# Substitutions in a nanobody against lipoate--protein ligase

The target is lipoate--protein ligase from Candidatus Naiadarchaeales.

Target sequence: MKTKSSEKIAGGKLVRVELDFESKINSAKITGDFFMHPETVIEDLEKSLKGLSAAAEQIEIKNKLDKIISEKNATLYGVTTDDIARVAKTALGVKQ

Starting nanobody, numbered sequentially: QVQLQESGGGLVQAGGSLRLSCAASGTDFRLNNVGWYRQAPGKERELVAGILVSGEAVYADSVKSRFTISRDNAKNTVYLQMNSLKPEDTAVYYCAADRELGGFDFYWGQGTQVTVSS

Modelled complex:
């Protein structure tokens, strides 16, 4: 099952999450109006969502993303992991 | 085909200023997130500054308050004003723009050398 969700956050910035999932997430794609250093860590964020339950709560998703940010010494510019998690939760078909 | 061309690099004394330019063809920079990255010898390439499609500017902590990114839509050009330069700012500076809006596969320029002597 493939879904996508987009949200304009503060300042009109777009965050988009595309998911392929059944009972659990098979793959994710994260895009939007933000920067990340190192920019290659985006793939690690996307991979970190694989295997999460389709019923995962926003905080569970955020905690996965935060762990990758910490482990990779990464920095997000313009968005937060909570923003990304909220959009991902919406893509799983649960209104936030 | 998208091409990004950097200019304005050079040799400067510590405390000096330079303005880098990144001119684009084959894309409209209003539709891109555009960043300046730098790579010093033996170091990983790092983000220096970015200007988002929204117009918001973001900066690495190491250059905050010293560098300013801006966009001139009429010239399809993004600038990096670098003030109070330090020897640690010595690097090749690269312009980058997203290939698709919001993606993280970038078009890259060829780079321009900035050398700050002490």
């Amino acid at each position: 099952m493939k879904t996508k969700s987009s949200e304009k956050i503060a300042g009109g910035k777009l965050v988009r999450v595309e998911l392929d999932f059944e009972s659990k997430i098979n793959s994710a794609k994260i895009t939007g109006d933000f920067f990340m250093h190192p920019e290659t860590v985006i793939e690690d964020l996307e991979k970190s969502l694989k295997g999460l339950s389709a019923a995962a709560e926003q905080i569970e998703i955020k905690n996965k993303l935060d762990k990758i940010i910490s482990e990779k010494n990464a920095t997000l510019y313009g968005v937060t992991t909570d923003d990304i998690a909220r959009v991902a939760k919406t893509a799983l078909g649960v209104k936030q | 085909q998208v091409q990004l061309q950097e200019s304005g690099g050079g040799l400067v004394q510590a405390g000096g200023s330079l303005r880098l330019s990144c001119a684009a063809s084959g894309t409209d920079f209003r539709l891109n997130n555009v960043g300046w990255y730098r790579q010093a010898p033996g170091k990983e390439r790092e983000l220096v500054a970015g200007i988002l499609v929204s117009g918001e500017a973001v900066y690495a902590d190491s250059v905050k308050s010293r560098f300013t990114i801006s966009r001139d839509n009429a010239k399809n050009t993004v600038y990096l004003q670098m003030n109070s330069l330090k020897p640690e700012d010595t690097a090749v500076y690269y312009c980058a723009a997203d290939r698709e809006l919001g993606g993280f596969d970038f078009y890259w320029g060829q780079g321009t050398q900035v050398t700050v002597s002490s």

Every structure and outcome here is a prediction, with no measurement behind it.

## Gly35→Asp

The binder's Gly35, in CDR1, just grazes target Phe35. The calculation strongly disfavors this mutant, so the starting design remains the running best. No reliable pose emerges, but a plausible explanation is that aspartate forces bulk and charge into a tight spot beside an aromatic ring.

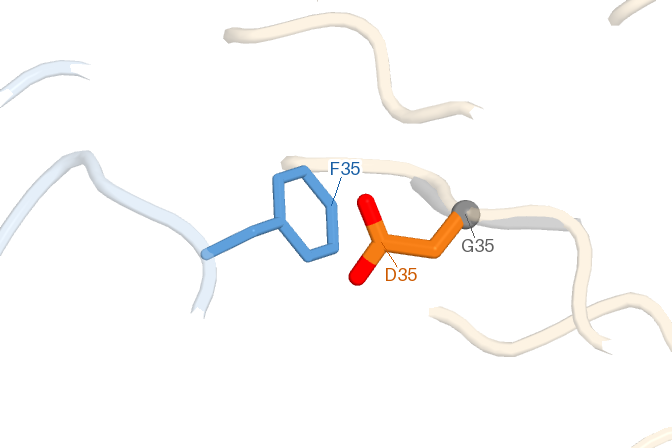
Gly35→Asp near target Phe35, laid onto the earlier pose, with the old residue gray, the new one orange and the target blue. The close-ups each come from a single predicted structure, whose polar contacts are dashed; the description keeps to bonds found in a majority of the models.

## Val53→Ala

Val53 in CDR2 makes marginal contact with target Asp33. By the model, the mutant is about as likely to bind, and valine stays. Alanine touches Asp33 just as lightly, suggesting that valine's extra carbons contribute little in this design.

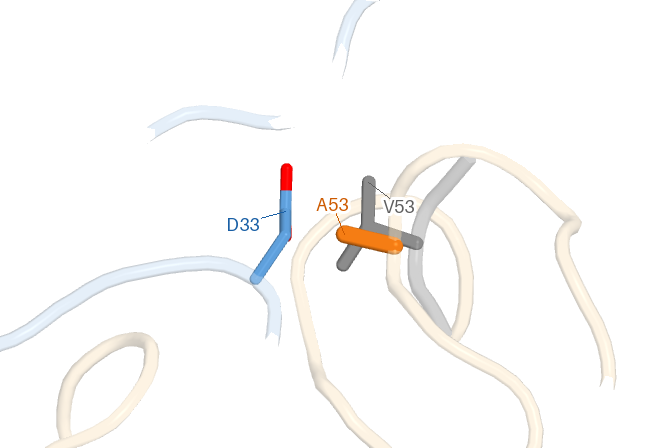
Val53→Ala beside target Asp33.

## Ile51→Met

Ile51 in CDR2 scarcely reaches target Phe35. The calculation has no real preference, so the running best stands. Methionine, though longer and more flexible, engages the ring no further.

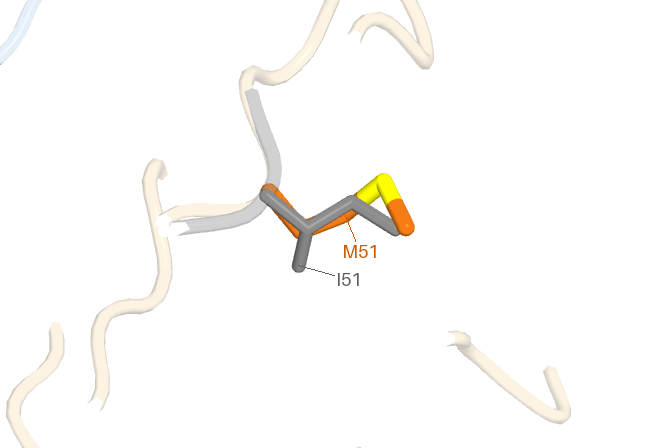
Ile51→Met, with no target residue close enough to draw.

## Gly102→Gln

Gly102 in CDR3 shares a backbone-to-backbone hydrogen bond with target Gly32. The modelled interface holds roughly level, and glycine is retained. Glutamine loses that bond and only brushes target Lys29 and Thr31, while binder Val53 settles against target Asp33. The bond may be dispensable, or the changes may cancel.

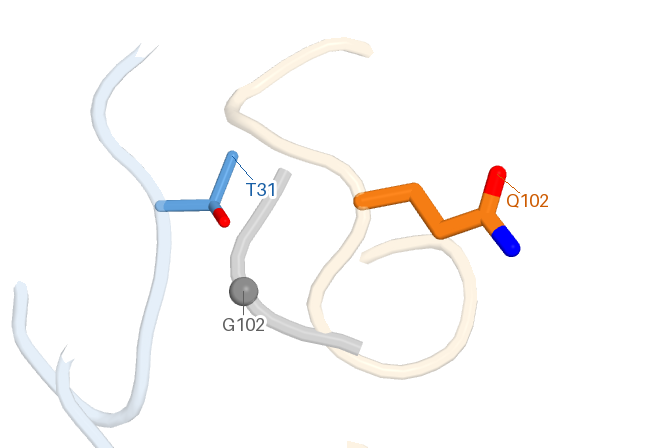
Gly102→Gln near target Thr31, with the old binder laid onto the new pose.

## Phe104→Trp

Phe104 in CDR3 rests against target Phe34, Phe35, Met36 and Ile42. Tryptophan is neither favored nor disfavored by the calculation and is not adopted. It adds contact with target Thr31 and Glu39 and a hydrogen bond to the Ile30 backbone, but binder Phe106 leaves Glu39. The larger ring seems to trade contacts without a net benefit.

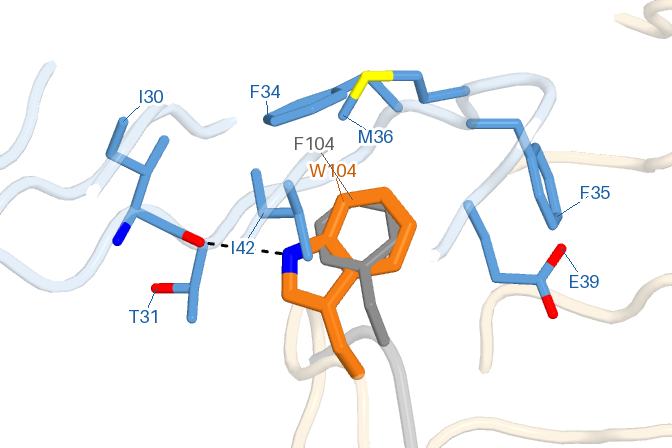
Phe104→Trp among target Ile30, Thr31, Phe34, Phe35, Met36, Glu39 and Ile42.

## Ile51→Leu

Binder Ile51, at the fringe of target Phe35, becomes its isomer. The predicted likelihood of binding hardly moves, and isoleucine stays. Leucine makes the same faint contact, so the position of the branch appears unimportant.

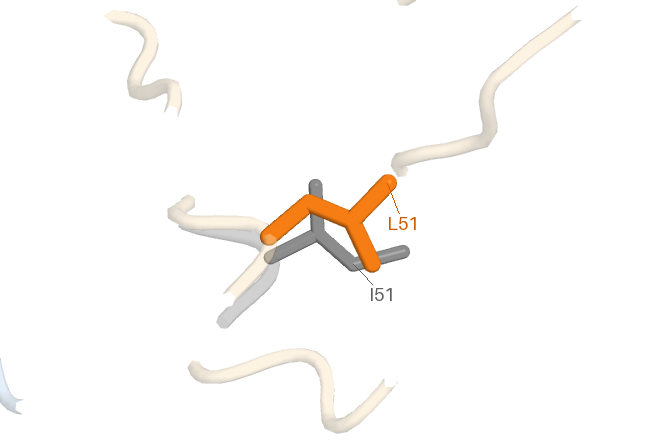
Ile51→Leu, with no target residue within drawing distance.

## Ser54→Gln

Ser54 in CDR2 lightly touches target Gly11 and Lys13. The modelled interface improves, and this mutant becomes the running best.

Glutamine lies against target Gly12, Lys13 and Asp33, hydrogen bonding to Asp33 and the Gly12 backbone. Binder Asn33 also shifts a hydrogen bond from target Gly32 to Asp33. The longer side chain probably carries its amide to polar partners that serine cannot reach.

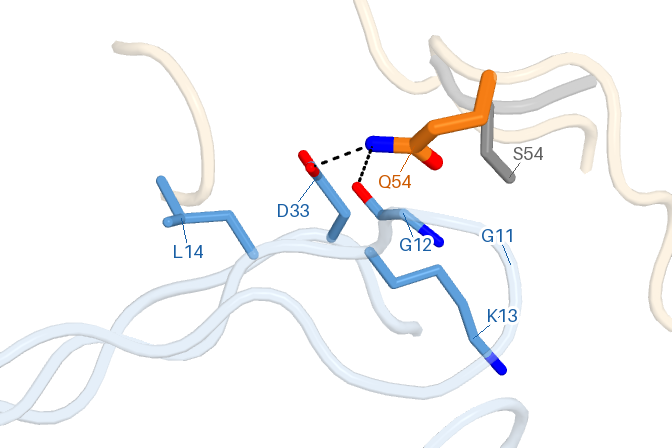
Ser54→Gln with target Gly11, Gly12, Lys13, Leu14 and Asp33.

## Asp98→Arg

Asp98 in CDR3 has no consistent contact with the target. With arginine the design is more likely to bind, by the model, and the substitution joins Gln54 in the running best.

Arg98 hydrogen bonds to the backbone of target Gly32 and Phe34. Binder Leu47 gains contact with target His37, and binder Val53 gains packing and a backbone hydrogen bond with target Asp33. In exchange, binder Gly102 loses its bond to Gly32, and binder Phe104 leaves target Phe35. Arginine likely suits this site because it is long and can donate hydrogen bonds to backbone carbonyls, which a carboxylate cannot.

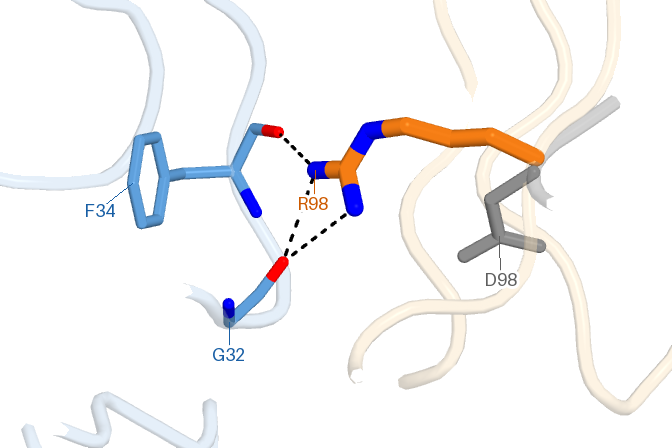
Asp98→Arg with target Gly32 and Phe34.

## Glu100→Ile

Glu100 in CDR3 sits against target Leu14 and the similarly charged Asp33, and its backbone bonds to that of target Gly32. The calculation favors isoleucine, which is carried forward with Gln54 and Arg98.

Ile100 keeps the backbone bond and nestles against Leu14, Gly32 and Asp33. Elsewhere, framework Tyr37 gains packing and a hydrogen bond with target Glu39, and binder Gln54 meets target Gly11. The likely benefit is relief of charge repulsion, together with a more hydrophobic partner for Leu14.

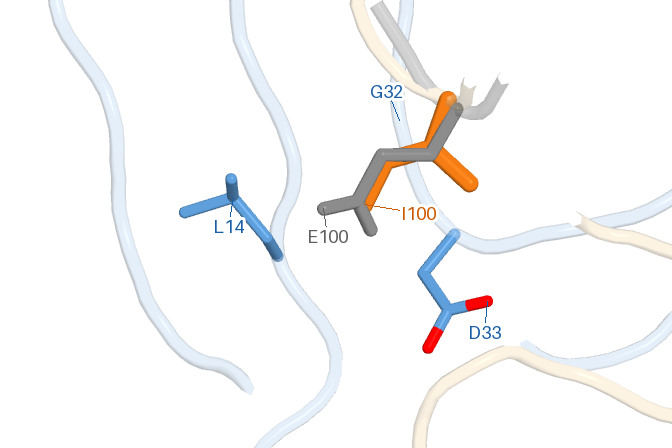
Glu100→Ile against target Leu14, Gly32 and Asp33.

## Leu52→Phe

Leu52 in CDR2 fits among target Lys13, Asp33, Phe34 and Phe35. The modelled interface deteriorates sharply, so leucine stays. Phenylalanine keeps those neighbors and adds target Gly78, but binder Tyr37 and Leu47 lose target Glu39 and His37, respectively. The ring may be too large, nudging the framework away.

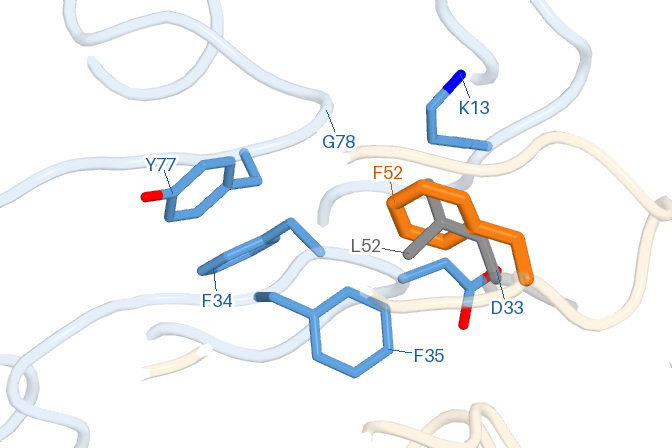
Leu52→Phe among target Lys13, Asp33, Phe34, Phe35, Tyr77 and Gly78.

## Val53→Asp

In the running best, Val53 leans on target Asp33 and hydrogen bonds to it through its own backbone. The model rates the mutant far less likely to bind, and it is dropped. Both contacts survive, but two carboxylates now sit close together and probably repel. Binder Asn33 also loses a bond to the target Phe34 backbone, and binder Tyr37 leaves target Glu39.

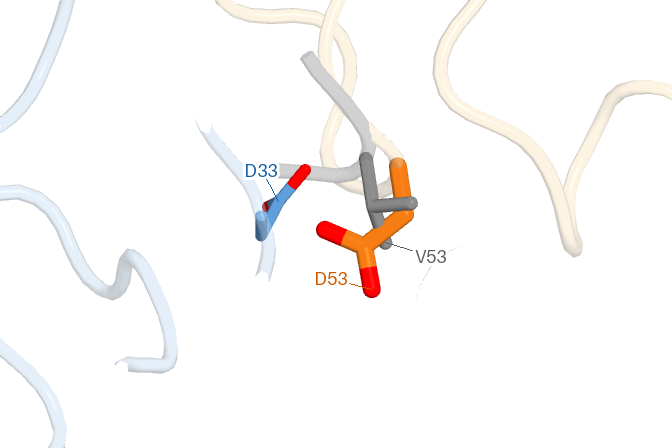
Val53→Asp next to target Asp33.

## Leu101→Tyr

Leu101 in CDR3 lies against target Leu14 and Arg16. Tyrosine is disfavored by the calculation, leaving the running best unchanged. It touches the same residues, while binder Tyr37 parts from target Glu39. The local contacts do not explain the decline.

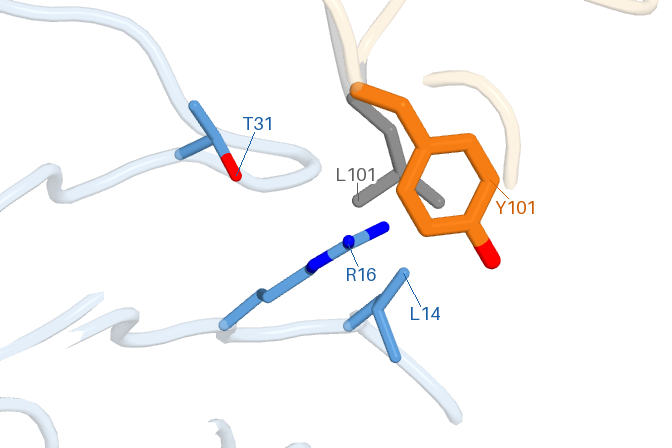
Leu101→Tyr near target Leu14, Arg16 and Thr31.

## Glu56→Phe

Glu56 in CDR2 lies alongside target Lys13 and forms a salt bridge with it. This mutant is much less likely to bind, by the model, so glutamate stays. Phenylalanine contacts target Gly11 and Lys13, while binder Gln54 loses its packing against Gly11 and binder Tyr37 loses target Glu39. The missing charge pair is the most direct candidate for the penalty.

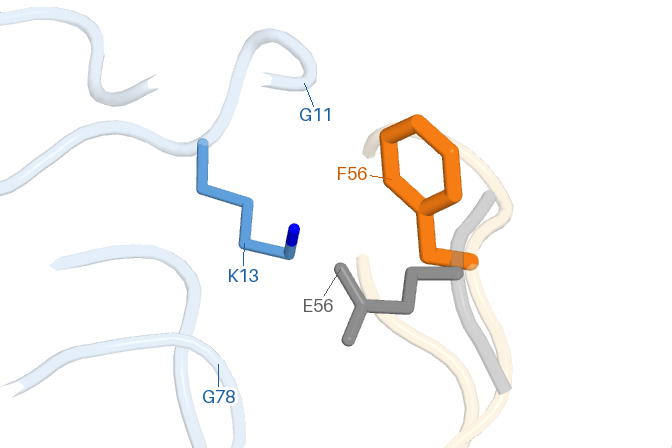
Glu56→Phe with target Gly11, Lys13 and Gly78.

## Ile100→Tyr

Binder Ile100 contacts target Leu14, Gly32 and Asp33, with a backbone hydrogen bond to Gly32. The calculation heavily disfavors tyrosine, and isoleucine is kept. The neighbors remain but the backbone bond disappears, and binder Val58 loses target Phe35. Since glutamate and isoleucine both allow that bond, the bulky ring may be pushing the loop out of position.

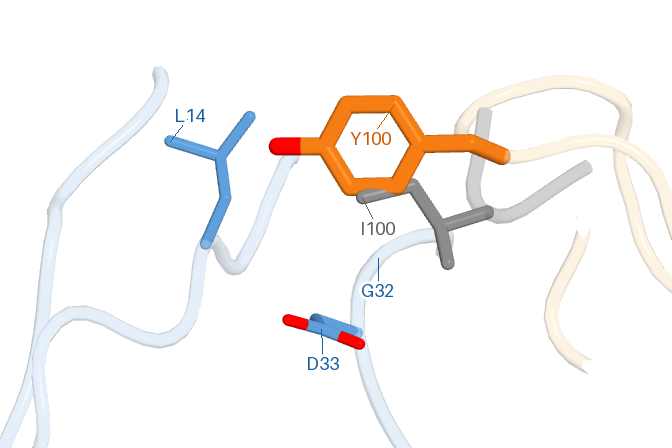
Ile100→Tyr beside target Leu14, Gly32 and Asp33.

## Val34→Pro

Val34 in CDR1 only skims target Phe35. With proline the modelled interface deteriorates severely, and the running best stands. The faint contact persists, but binder Asn33 loses its bond to the target Phe34 backbone, and binder Tyr37 loses target Glu39. Proline restricts the backbone and lacks an amide hydrogen, so it may distort the strand that positions both residues.

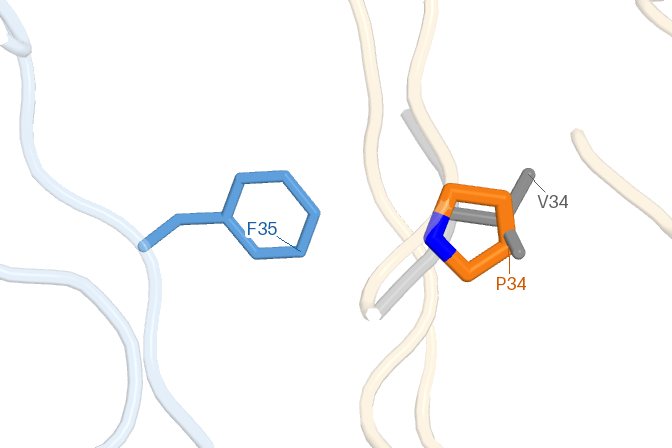
Val34→Pro near target Phe35.

## Ile51→Phe

Binder Ile51 has only glancing contact with target Phe35. The model finds this mutant less likely to bind, and it is set aside. Phenylalanine's contact is no more substantial, and binder Tyr37 and Leu47 lose target Glu39 and His37. Given that methionine and leucine are tolerated, a rigid ring may disturb the nanobody's own packing.

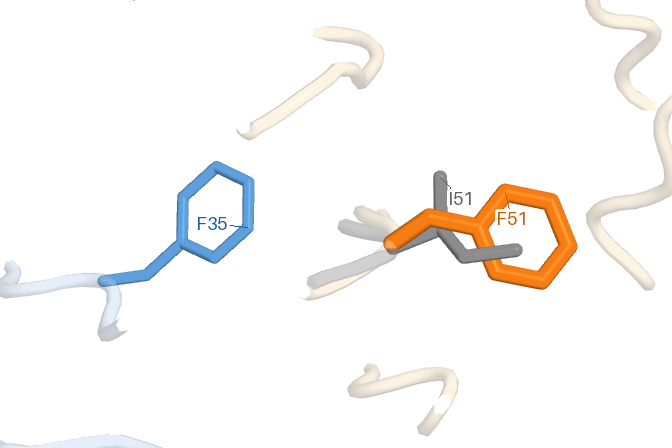
Ile51→Phe with target Phe35.

## Gly35→Asn

Binder Gly35 sits at the edge of contact with target Phe35. Asparagine is disfavored by the calculation, so glycine remains. The new side chain presses against Phe35, but binder Asn33 loses that ring and binder Tyr37 loses target Glu39. As neutral asparagine and charged aspartate both cost something, crowding is probably part of the problem.

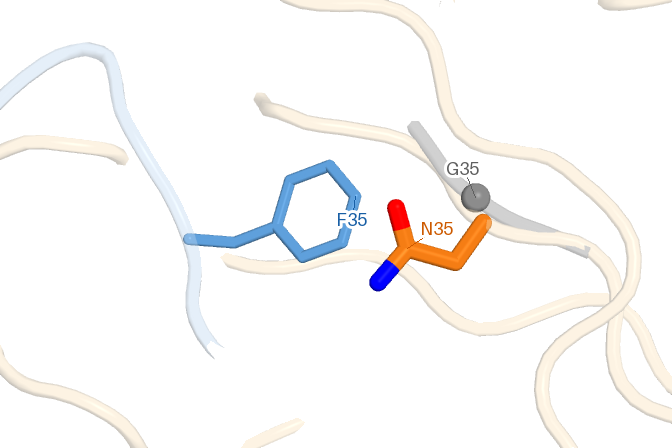
Gly35→Asn beside target Phe35.

## Leu52→Tyr

Binder Leu52 is bordered by target Lys13, Asp33, Phe34 and Phe35. Tyrosine makes binding far less likely, by the model, and is not kept. The pose is too uncertain to read contacts from, though the result with phenylalanine also points to limited room.

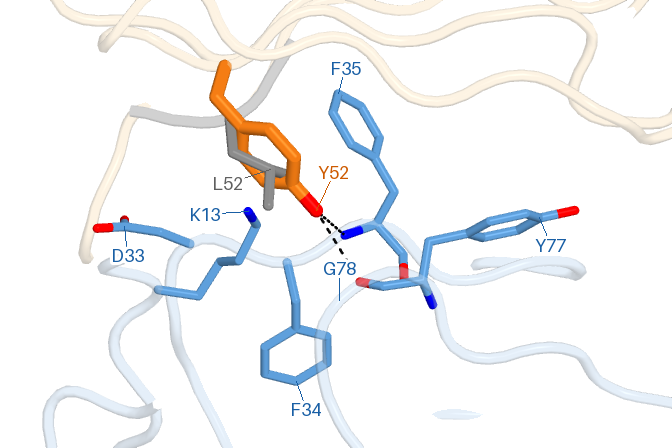
Leu52→Tyr with target Lys13, Asp33, Phe34, Phe35, Tyr77 and Gly78.

## Ile100→Lys

Binder Ile100 combines packing against target Leu14, Gly32 and Asp33 with its backbone bond to Gly32. The modelled interface deteriorates greatly, and isoleucine stays. Lysine retains only a slight touch on Asp33 and forms no salt bridge despite its opposite charge. Fit and backbone pairing appear to matter more here than charge complementarity.

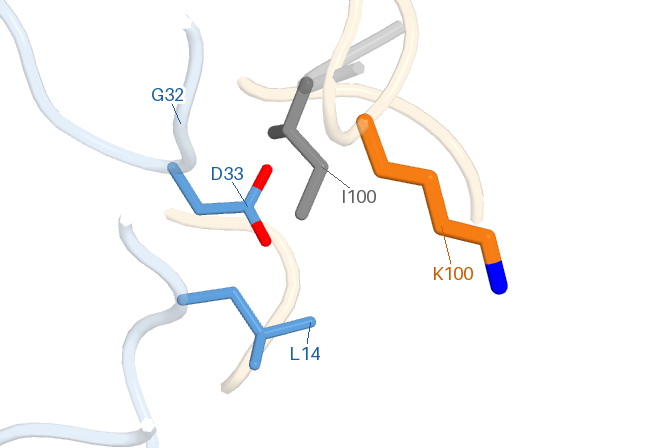
Ile100→Lys near target Leu14, Gly32 and Asp33.

## The resulting design

The overall best is Ser54→Gln + Asp98→Arg + Glu100→Ile. By the model, it is far more likely to bind than the starting nanobody, and its interface is predicted with confidence.

Final sequence: QVQLQESGGGLVQAGGSLRLSCAASGTDFRLNNVGWYRQAPGKERELVAGILVQGEAVYADSVKSRFTISRDNAKNTVYLQMNSLKPEDTAVYYCAARRILGGFDFYWGQGTQVTVSS

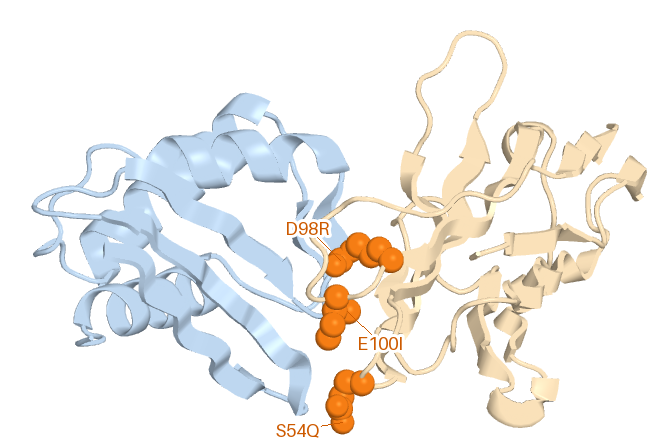
The final complex, with the target pale blue, the binder pale orange and the side chains that differ from the start as orange spheres.

## What this target wants from a binder

The predictions favor hydrogen bonds to the target's backbone, supported by snug packing. Long donors suit binder positions 54 and 98: in the final complex, Gln54 bonds to the backbone of target Gly11, and Arg98 to that of Gly32 and Phe34. At position 100, the preferred side chain is hydrophobic isoleucine, which covers target Leu14 while preserving backbone pairing with Gly32.

The calculation also favors keeping leucine at binder positions 52 and 101, a small nonpolar residue at 53, and Glu56 opposite target Lys13. Binder Leu47 and Val58 cover target Phe35 and Tyr77, and binder Asn33 holds Phe34 and Phe35, although no mutant tests these positions. Position 104 accepts phenylalanine or tryptophan. The bond from binder Tyr37 to target Glu39 vanishes in many unrelated, disfavored mutants, so it may be a sign of good overall seating more than a cause.

The predictions argue against acids at binder positions 53 and 100, both near target Asp33, and against lysine at 100. They also disfavor the aromatic rings tried at 51, 52, 56, 100 and 101. Even positions with little target contact need care: the model prefers valine to proline at 34, and glycine to aspartate or asparagine at 35.